# Mutations in a nanobody against a nucleotidyltransferase domain-containing protein

The target was a nucleotidyltransferase domain-containing protein from Eubacteriales.

Target sequence: MRSVEFKYMNLVKAYNKLKEVSELYDGSNEIIRDSLIQRFEFTYELTHKTLREFMKYLGVTLDNSFPRTIFKKAYVNNLISSEEIWINLLEDRNCTSHIYNENLASEVAERIVKDYVPAIEELVEKLEKLL

Starting nanobody, numbered sequentially rather than by an antibody scheme: QVQLQESGGGLVQPGGSLRLSCAASGFTISDSFMSWVRQAPGEGREWVSDILADDDFTFYADSVKGRFTIARDNVKNTLYLLMDSLKSDDTAVYYCAREVRVTVRGEGEYGHWGQGTQVTVSS

Predicted complex (target, then binder):
């Protein structure tokens, strides 16, 4: 199995687990919310790894491996449709290990369900077509 | 030929611990998505835990999170489920399974299953 296919399948597995819990989340269950945030963190890490492998696979040169550079290249190469959503996703991901209160946790969880799960779904569907 | 063999089940009191093993042959366990799935008497199969291939990210059903730990030993080509704080609701046949295909819109396909090992938690 090619390295890019292997990374893609890891991402899809994590995405499916994230989507499953996102469908259970209604804002009232702290345990479901914490699971949602943890699965978002894992899915983000696998997104970053997978996009690096896809850039190699597509022959796209990266100046560096920083997330903003990767998302910009993904946008230019039509792998994502909104840089803004992915920048917000990155900012929220950077905050998840430092969430200190219930209101912030709920706000991040709401954005995960509303904006980030659909954005990740779009990405995994586009990547599937390139394999 | 792919084979999976579970062991380590048994009778245990509530609050007890068990370690299940799944010896794999015919493939390299670290190159596969591996799962524990259980089936209680009269129930359907219930997913318990996953470990991703070549990354040590793990996932757990809410009913076992904090109590169970999935792990693998790549030298022995063996998957483990470490079960602590066992409850009567954990009584089931436990299977290890190899997922062979994952799709964007659904659960993967378990292409290979072990024979199962019985875990019974009774007071």
């Amino acid at each position: 199995m090619r390295s890019v296919e292997f990374k893609y399948m890891n991402l899809v597995k994590a995405y499916n687990k994230l989507k499953e819990v996102s469908e259970l989340y209604d804002g009232s269950n702290e345990i479901i919310r914490d699971s949602l945030i943890q699965r978002f963190e894992f899915t983000y890490e696998l997104t970053h790894k997978t996009l690096r492998e896809f850039m190699k696979y597509l022959g796209v040169t990266l100046d560096n491996s920083f997330p903003r550079t990767i998302f910009k290249k993904a946008y230019v190469n039509n792998l994502i449709s909104s840089e803004e959503i992915w920048i917000n996703l990155l900012e929220d991901r950077n905050c998840t290990s430092h969430i200190y209160n219930e209101n912030l946790a709920s706000e991040v969880a709401e954005r995960i369900v509303k904006d980030y799960v659909p954005a990740i779904e779009e990405l995994v569907e586009k990547l599937e077509k390139l394999l | 030929q792919v084979q999976l063999q579970e062991s380590g089940g048994g009778l245990v009191q509530p609050g007890g611990s068990l370690r299940l093993s799944c010896a794999a042959s015919g493939f390299t366990i670290s190159d596969s998505f591996m799962s524990w799935v259980r089936q209680a008497p009269g129930e359907g199969r219930e997913w318990v835990s996953d470990i991703l291939a070549d990354d040590d990210f793990t996932f757990y059903a809410d009913s076992v999170k904090g109590r169970f730990t999935i792990a693998r030993d790549n030298v022995k080509n063996t998957l483990y489920l470490l079960m602590d704080s066992l409850k009567s609701d954990d009584t089931a046949v436990y299977y290890c399974a190899r997922e062979v295909r994952v799709t964007v819109r659904g659960e993967g396909e378990y292409g290979h299953w072990g024979q199962g090992t019985q875990v019974t938690v009774s007071s």

All structures and effects on binding described here were computed predictions, not measurements.

## Design 1: V104->K

V104, in the binder's CDR3 loop, packed against target V124. Replacing it with lysine appeared to impair predicted binding, so the starting sequence remained the baseline, the best design so far. The variant could not be placed confidently on the target. A charged, flexible side chain was probably a poor substitute for valine against a hydrophobic neighbour.

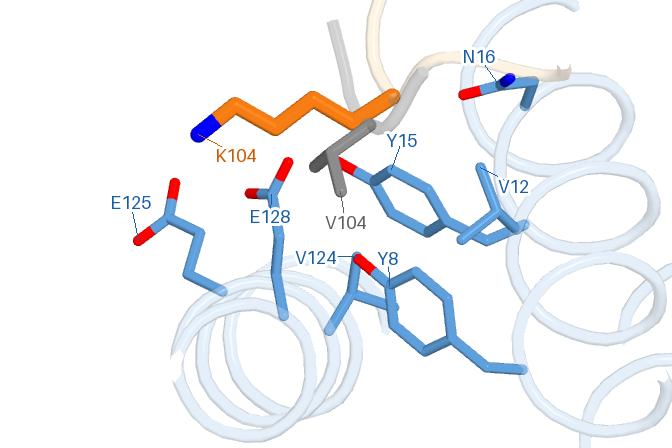
V104->K near target V12, V124, E125 and E128, with the old side chain in gray, the new one in orange and target residues in blue. Only one of the repeated predictions is pictured each time, with dashes for its possible hydrogen bonds; the description keeps to bonds found in a majority of the models.

## Design 2: V100->I

Binder V100, also in CDR3, only grazed target M9. Isoleucine was predicted to leave binding about the same, and the baseline kept valine. I100 brushed M9 just as lightly, suggesting that its extra carbon found room but nothing useful to pack against.

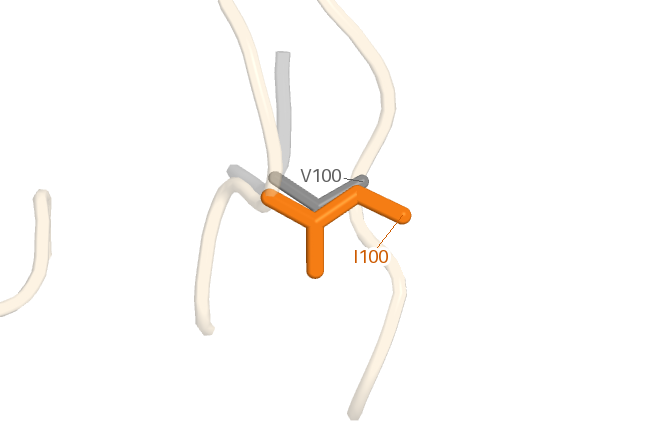
V100->I, with no target residue near enough to be drawn.

## Design 3: E99->I

E99 in the binder's CDR3 formed a salt bridge with target K13. Under E99->I, predicted affinity went down, and glutamate was retained. No reliable pose emerged. Isoleucine cannot pair with a lysine's positive charge, so loss of the salt bridge was the likely cause.

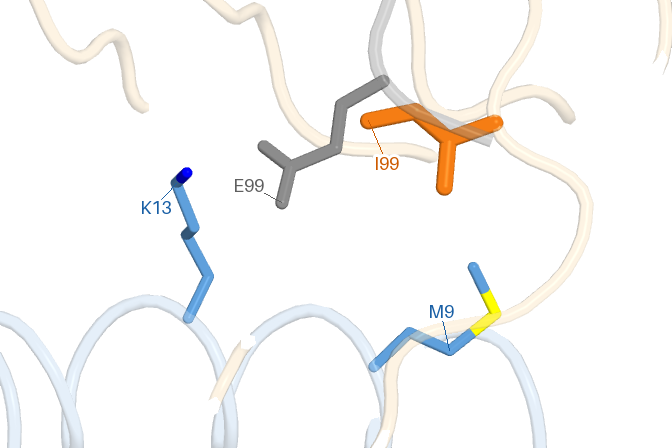
E99->I beside target M9 and K13.

## Design 4: F33->I

F33 in the binder's CDR1 rested on target M9 and N10. With isoleucine there, binding was expected to rise sharply, and this design became the baseline.

I33 kept the contact with M9 and packed against target K13 in place of N10. Elsewhere, binder D50 lost its salt bridge to target K17, and binder F59 lost its packing on target R39. The gain despite these losses suggested that a compact, branched side chain fitted this helix surface better than a broad ring.

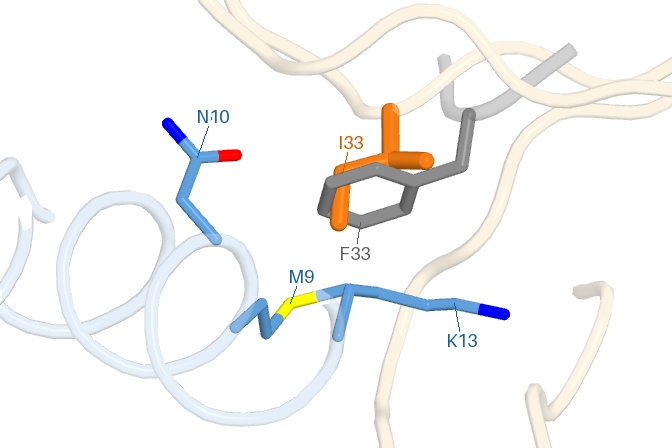
F33->I with target M9, N10 and K13.

## Design 5: V100->A

In the new baseline, CDR3 residue V100 lightly touched target M1 and M9. Introducing alanine severely compromised predicted affinity, and valine stayed.

A100 made no lasting target contact, although binder D50 regained its salt bridge to target K17. Losing such faint contacts hardly explained so large an effect. Since isoleucine had been tolerated, branched bulk here may have supported the shape of the loop.

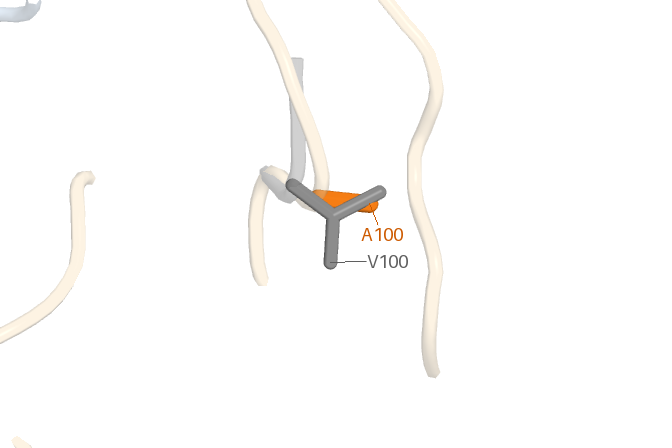
V100->A in an overlay of the two designs, with no target residue close enough to show.

## Design 6: T103->D

Binder T103, in CDR3, lay in glancing contact with target V12 and N16. The aspartate variant fell far short of the baseline in predicted binding and was set aside. Its placement was uncertain, leaving the cause open. One possibility was the cost of stripping water from a carboxylate beside the hydrophobic V12.

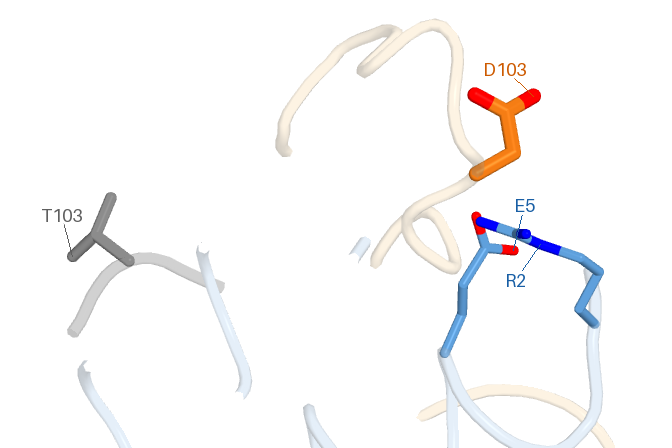
T103->D in an overlay, with target R2 and E5.

## Design 7: F59->H

F59 in the binder's CDR2 packed against target A14, K17 and F42. Histidine appeared to weaken modelled binding and was not adopted. H59 held only the contact with K17. Its smaller, more polar ring probably covered the nonpolar surface of A14 and F42 less well.

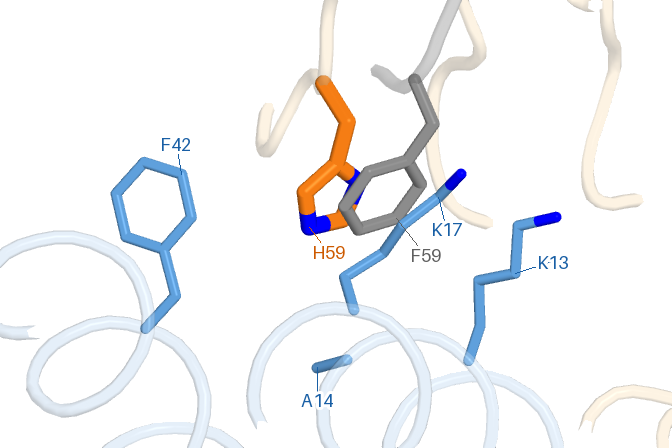
F59->H among target K13, A14, K17 and F42.

## Design 8: F59->G

Glycine removed the binder's F59 side chain, which lay against target A14, K17 and F42. The mutation was predicted to make a much poorer binder, so phenylalanine remained. No dependable pose was found. Together with the milder loss for histidine, this pointed to a need for a large hydrophobic side chain, though glycine may also have loosened the backbone.

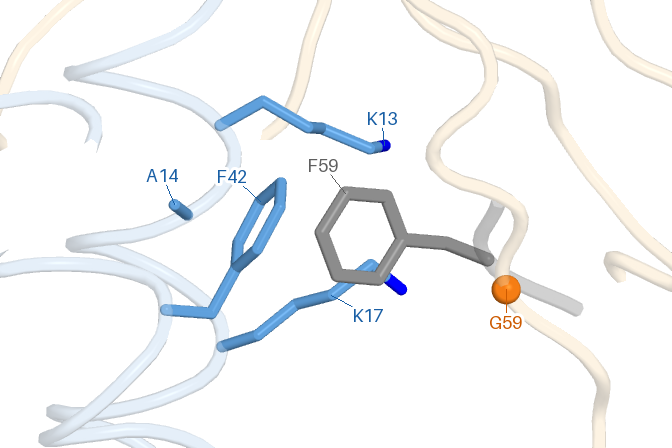
F59->G among target K13, A14, K17 and F42.

## Design 9: A53->P

Binder A53, in CDR2, packed on target F6 and made a backbone hydrogen bond to target N10. Under A53->P, computed affinity dropped steeply, and the baseline was unchanged. The complex could not be modelled with confidence. Proline lacks an amide hydrogen and restricts backbone angles, either of which could have disrupted the bond to N10.

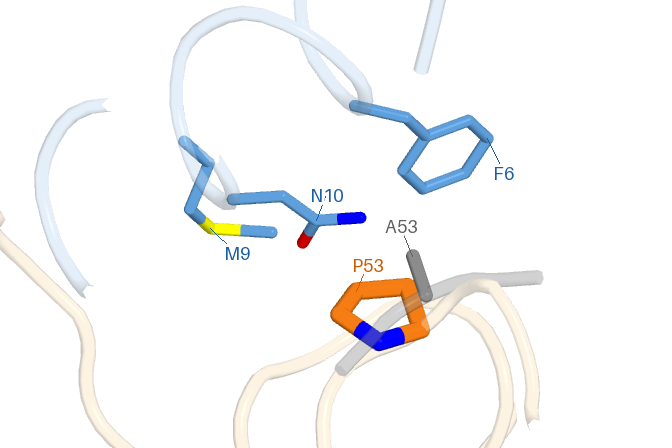
A53->P next to target F6, M9 and N10.

## Design 10: V102->Y

V102 in the binder's CDR3 sat against target M9 and V12. With tyrosine, binding was expected to fall, and valine was kept. Y102 still packed on V12 but exchanged M9 for target K13. The large ring may have fitted less snugly than valine, although the contacts alone did not settle this.

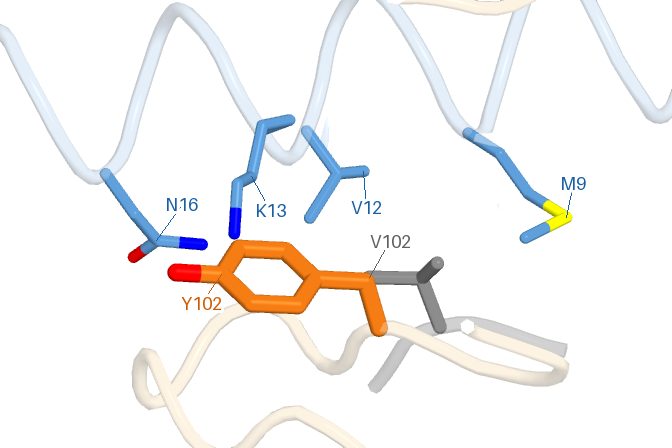
V102->Y with target M9, V12, K13 and N16.

## Design 11: F57->R

The ring of binder F57, in CDR2, lay against target F42, E45 and L46. Introducing arginine greatly reduced predicted affinity, and the mutation was dropped. No trustworthy pose resulted. Arginine might in principle have paired with E45, but its charged tip probably suited the hydrophobic F42 and L46 poorly.

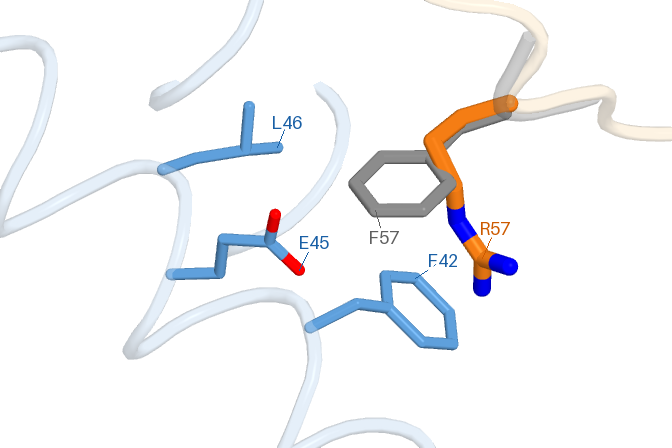
F57->R in an overlay, with target F42, E45 and L46.

## Design 12: D55->E

Binder D55, in CDR2, hydrogen-bonded to target N10 and formed a salt bridge with target K49. The glutamate variant outperformed the baseline in predicted binding and replaced it, carrying F33->I/D55->E forward.

E55 kept the salt bridge, gave up the bond to N10 and packed on target L46. It also approached the like charge of target E45, while binder F59 lost contact with target F42. The added methylene may have helped by reaching L46, but these mixed changes offered no clear explanation.

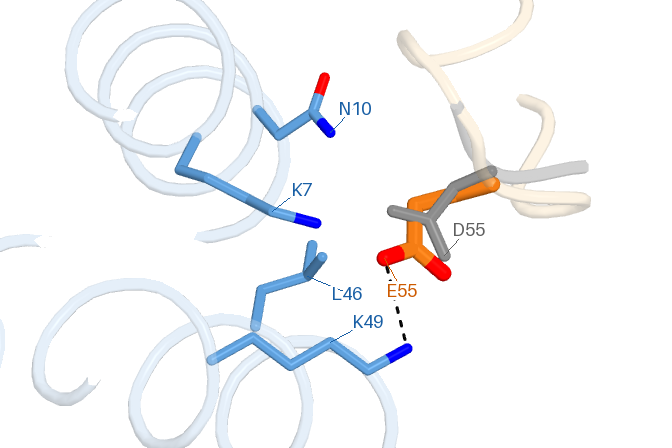
D55->E with target K7, N10, L46 and K49.

## Design 13: L52->D

L52 in the binder's CDR2 packed against target N10 and K13. Aspartate appeared to impair predicted binding severely, so leucine stayed. The variant had no well-defined position on the target. Although K13 is positive, much of a lysine is hydrocarbon, and leucine probably supplied nonpolar packing that a short acid could not.

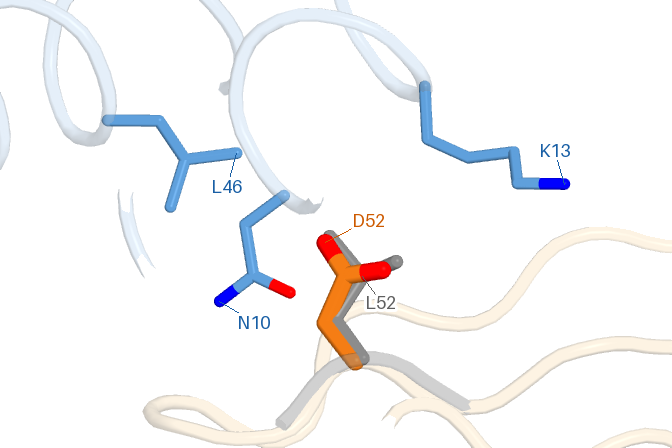
L52->D in an overlay, with target N10, K13 and L46.

## Design 14: A53->T

In the baseline, CDR2 residue A53 still touched target F6 and made its backbone hydrogen bond to target N10. Threonine was predicted to give a better binder, making F33->I/A53->T/D55->E the baseline.

T53 preserved the backbone bond and added a side-chain hydrogen bond to N10, while binder D31 took over the packing on F6. Binder D50 regained its salt bridge to target K17, and binder D54 replaced E55 as the partner of target K49. E55 also lost its packing on target L46 and its closeness to target E45. The new hydroxyl plausibly helped, though the wider rearrangement may have contributed.

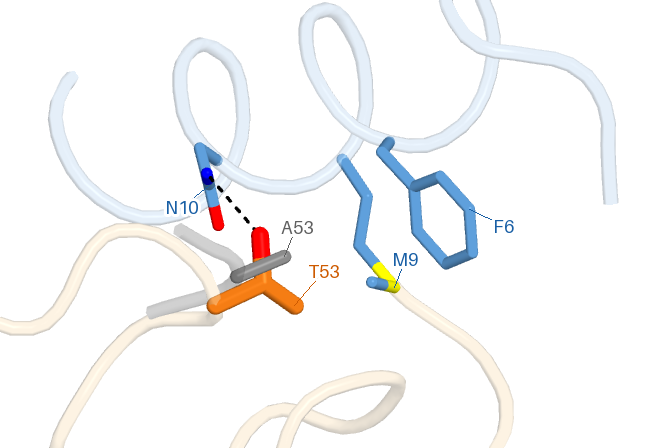
A53->T next to target F6, M9 and N10.

## Design 15: F57->L

Binder F57 now spanned target F42, E45, L46 and K49. Under F57->L, predicted affinity went far down, and phenylalanine was retained.

L57 reached only F42. Binder D54 and E55 gained salt bridges to target K7 and K49, respectively, and binder F59 traded target F42 for K13. Binder D50 lost its bridge to target K17, and binder T103 its backbone bond to target N16. With both leucine and arginine disfavoured, the site seemed to need the breadth of an aromatic ring as well as hydrophobicity.

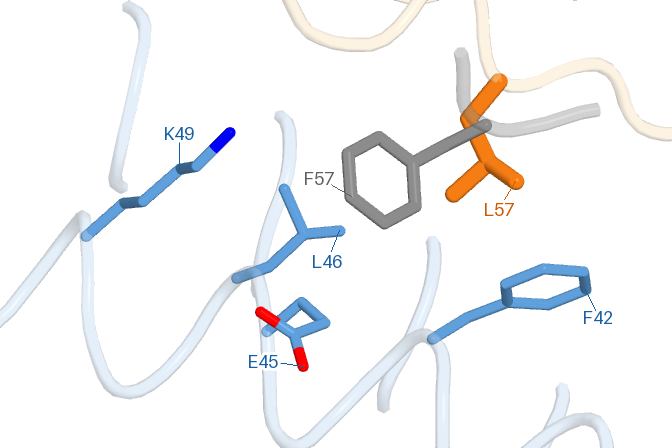
F57->L with target F42, E45, L46 and K49.

## Design 16: G108->S

G108 in the binder's CDR3 had no persistent contact with the target. For G108->S, binding was expected to fall, and glycine stayed.

S108 hydrogen-bonded to target K13, and binder V104 gained a backbone hydrogen bond to target N16, so the contacts did not explain the decline. Glycine may have allowed a loop conformation that was less favourable for serine.

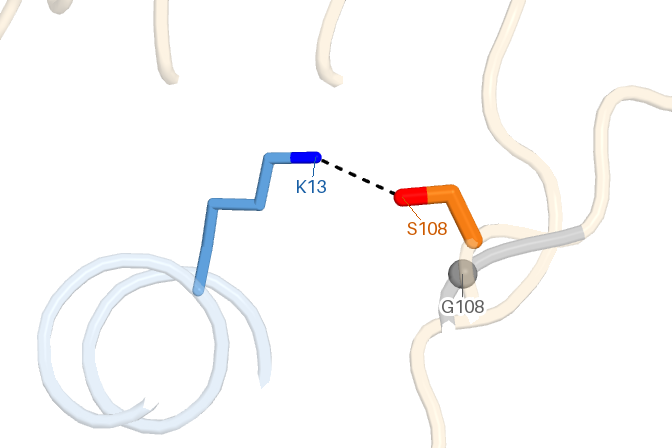
G108->S beside target K13.

## Design 17: D54->G

Binder D54, in CDR2, held the salt bridge to target K49. Introducing glycine compromised computed affinity, and aspartate was kept. G54 had no stable target contact, while binder E55 formed salt bridges with target K7 and K49. These apparently did not compensate, perhaps because glycine also made the loop more flexible.

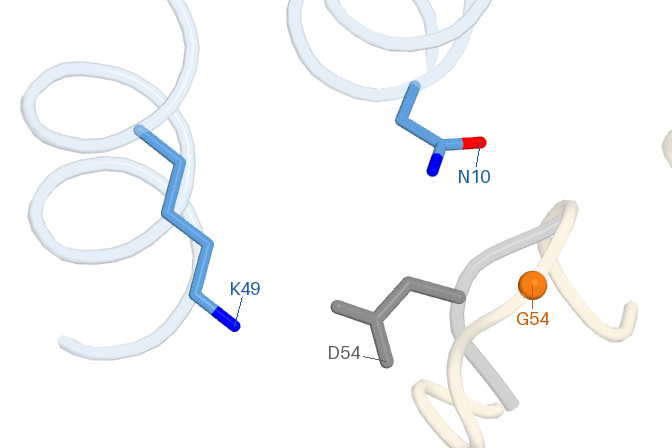
D54->G with target N10 and K49.

## Design 18: L52->H

Binder L52 still rested against target N10 and K13. The histidine variant underperformed the baseline in predicted binding by a wide margin and was discarded. It could not be positioned reliably. As with aspartate, a polar side chain of different shape probably failed to reproduce leucine's packing.

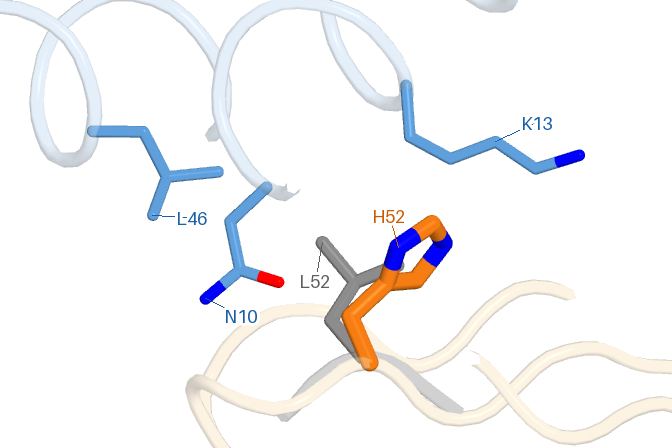
L52->H in an overlay, with target N10, K13 and L46.

## F33->I/A53->T/D55->E

Design 14 was the best of the series. It was predicted to bind far better than the starting nanobody, and its interface was modelled with confidence.

Final sequence: QVQLQESGGGLVQPGGSLRLSCAASGFTISDSIMSWVRQAPGEGREWVSDILTDEDFTFYADSVKGRFTIARDNVKNTLYLLMDSLKSDDTAVYYCAREVRVTVRGEGEYGHWGQGTQVTVSS

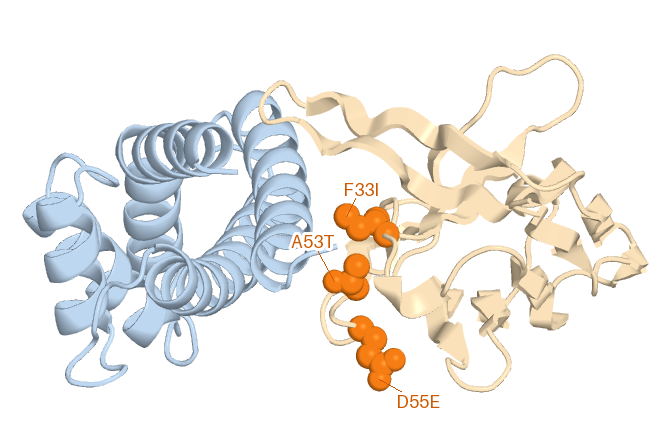
The whole complex, with the target in pale blue, the binder in pale orange and the side chains of F33->I/A53->T/D55->E as orange spheres.

## What the predictions favoured

The preferred binder laid hydrophobic side chains across the target's helices, with size suited to each position. Phenylalanine was favoured at binder 57, over target F42, E45, L46 and K49, and at binder 59, over target A14, K17, R39 and F42. The target stretch from M9 to K13 instead suited the aliphatic binder residues I33, L52 and V102, each of which outranked a ring. Binder V104 extended this packing to target V12, V124 and E125.

Acids and hydrogen bonds complemented the packing. Binder E99 paired with target K13, binder D50 with target K13 and K17, and binder D54 with target K49, although D50 was never varied. Threonine at binder 53 engaged target N10 through both backbone and side chain. Glutamate was preferred to aspartate at binder 55, though it made no steady contact in the final complex.

The predictions argued against the charged or polar replacements tried at binder 52, 57, 59, 103 and 104, against proline at 53, and against removing the acids at 54 and 99. They also favoured keeping branched bulk at binder 100 and glycine at 108, where the side chain mattered despite little contact with the target.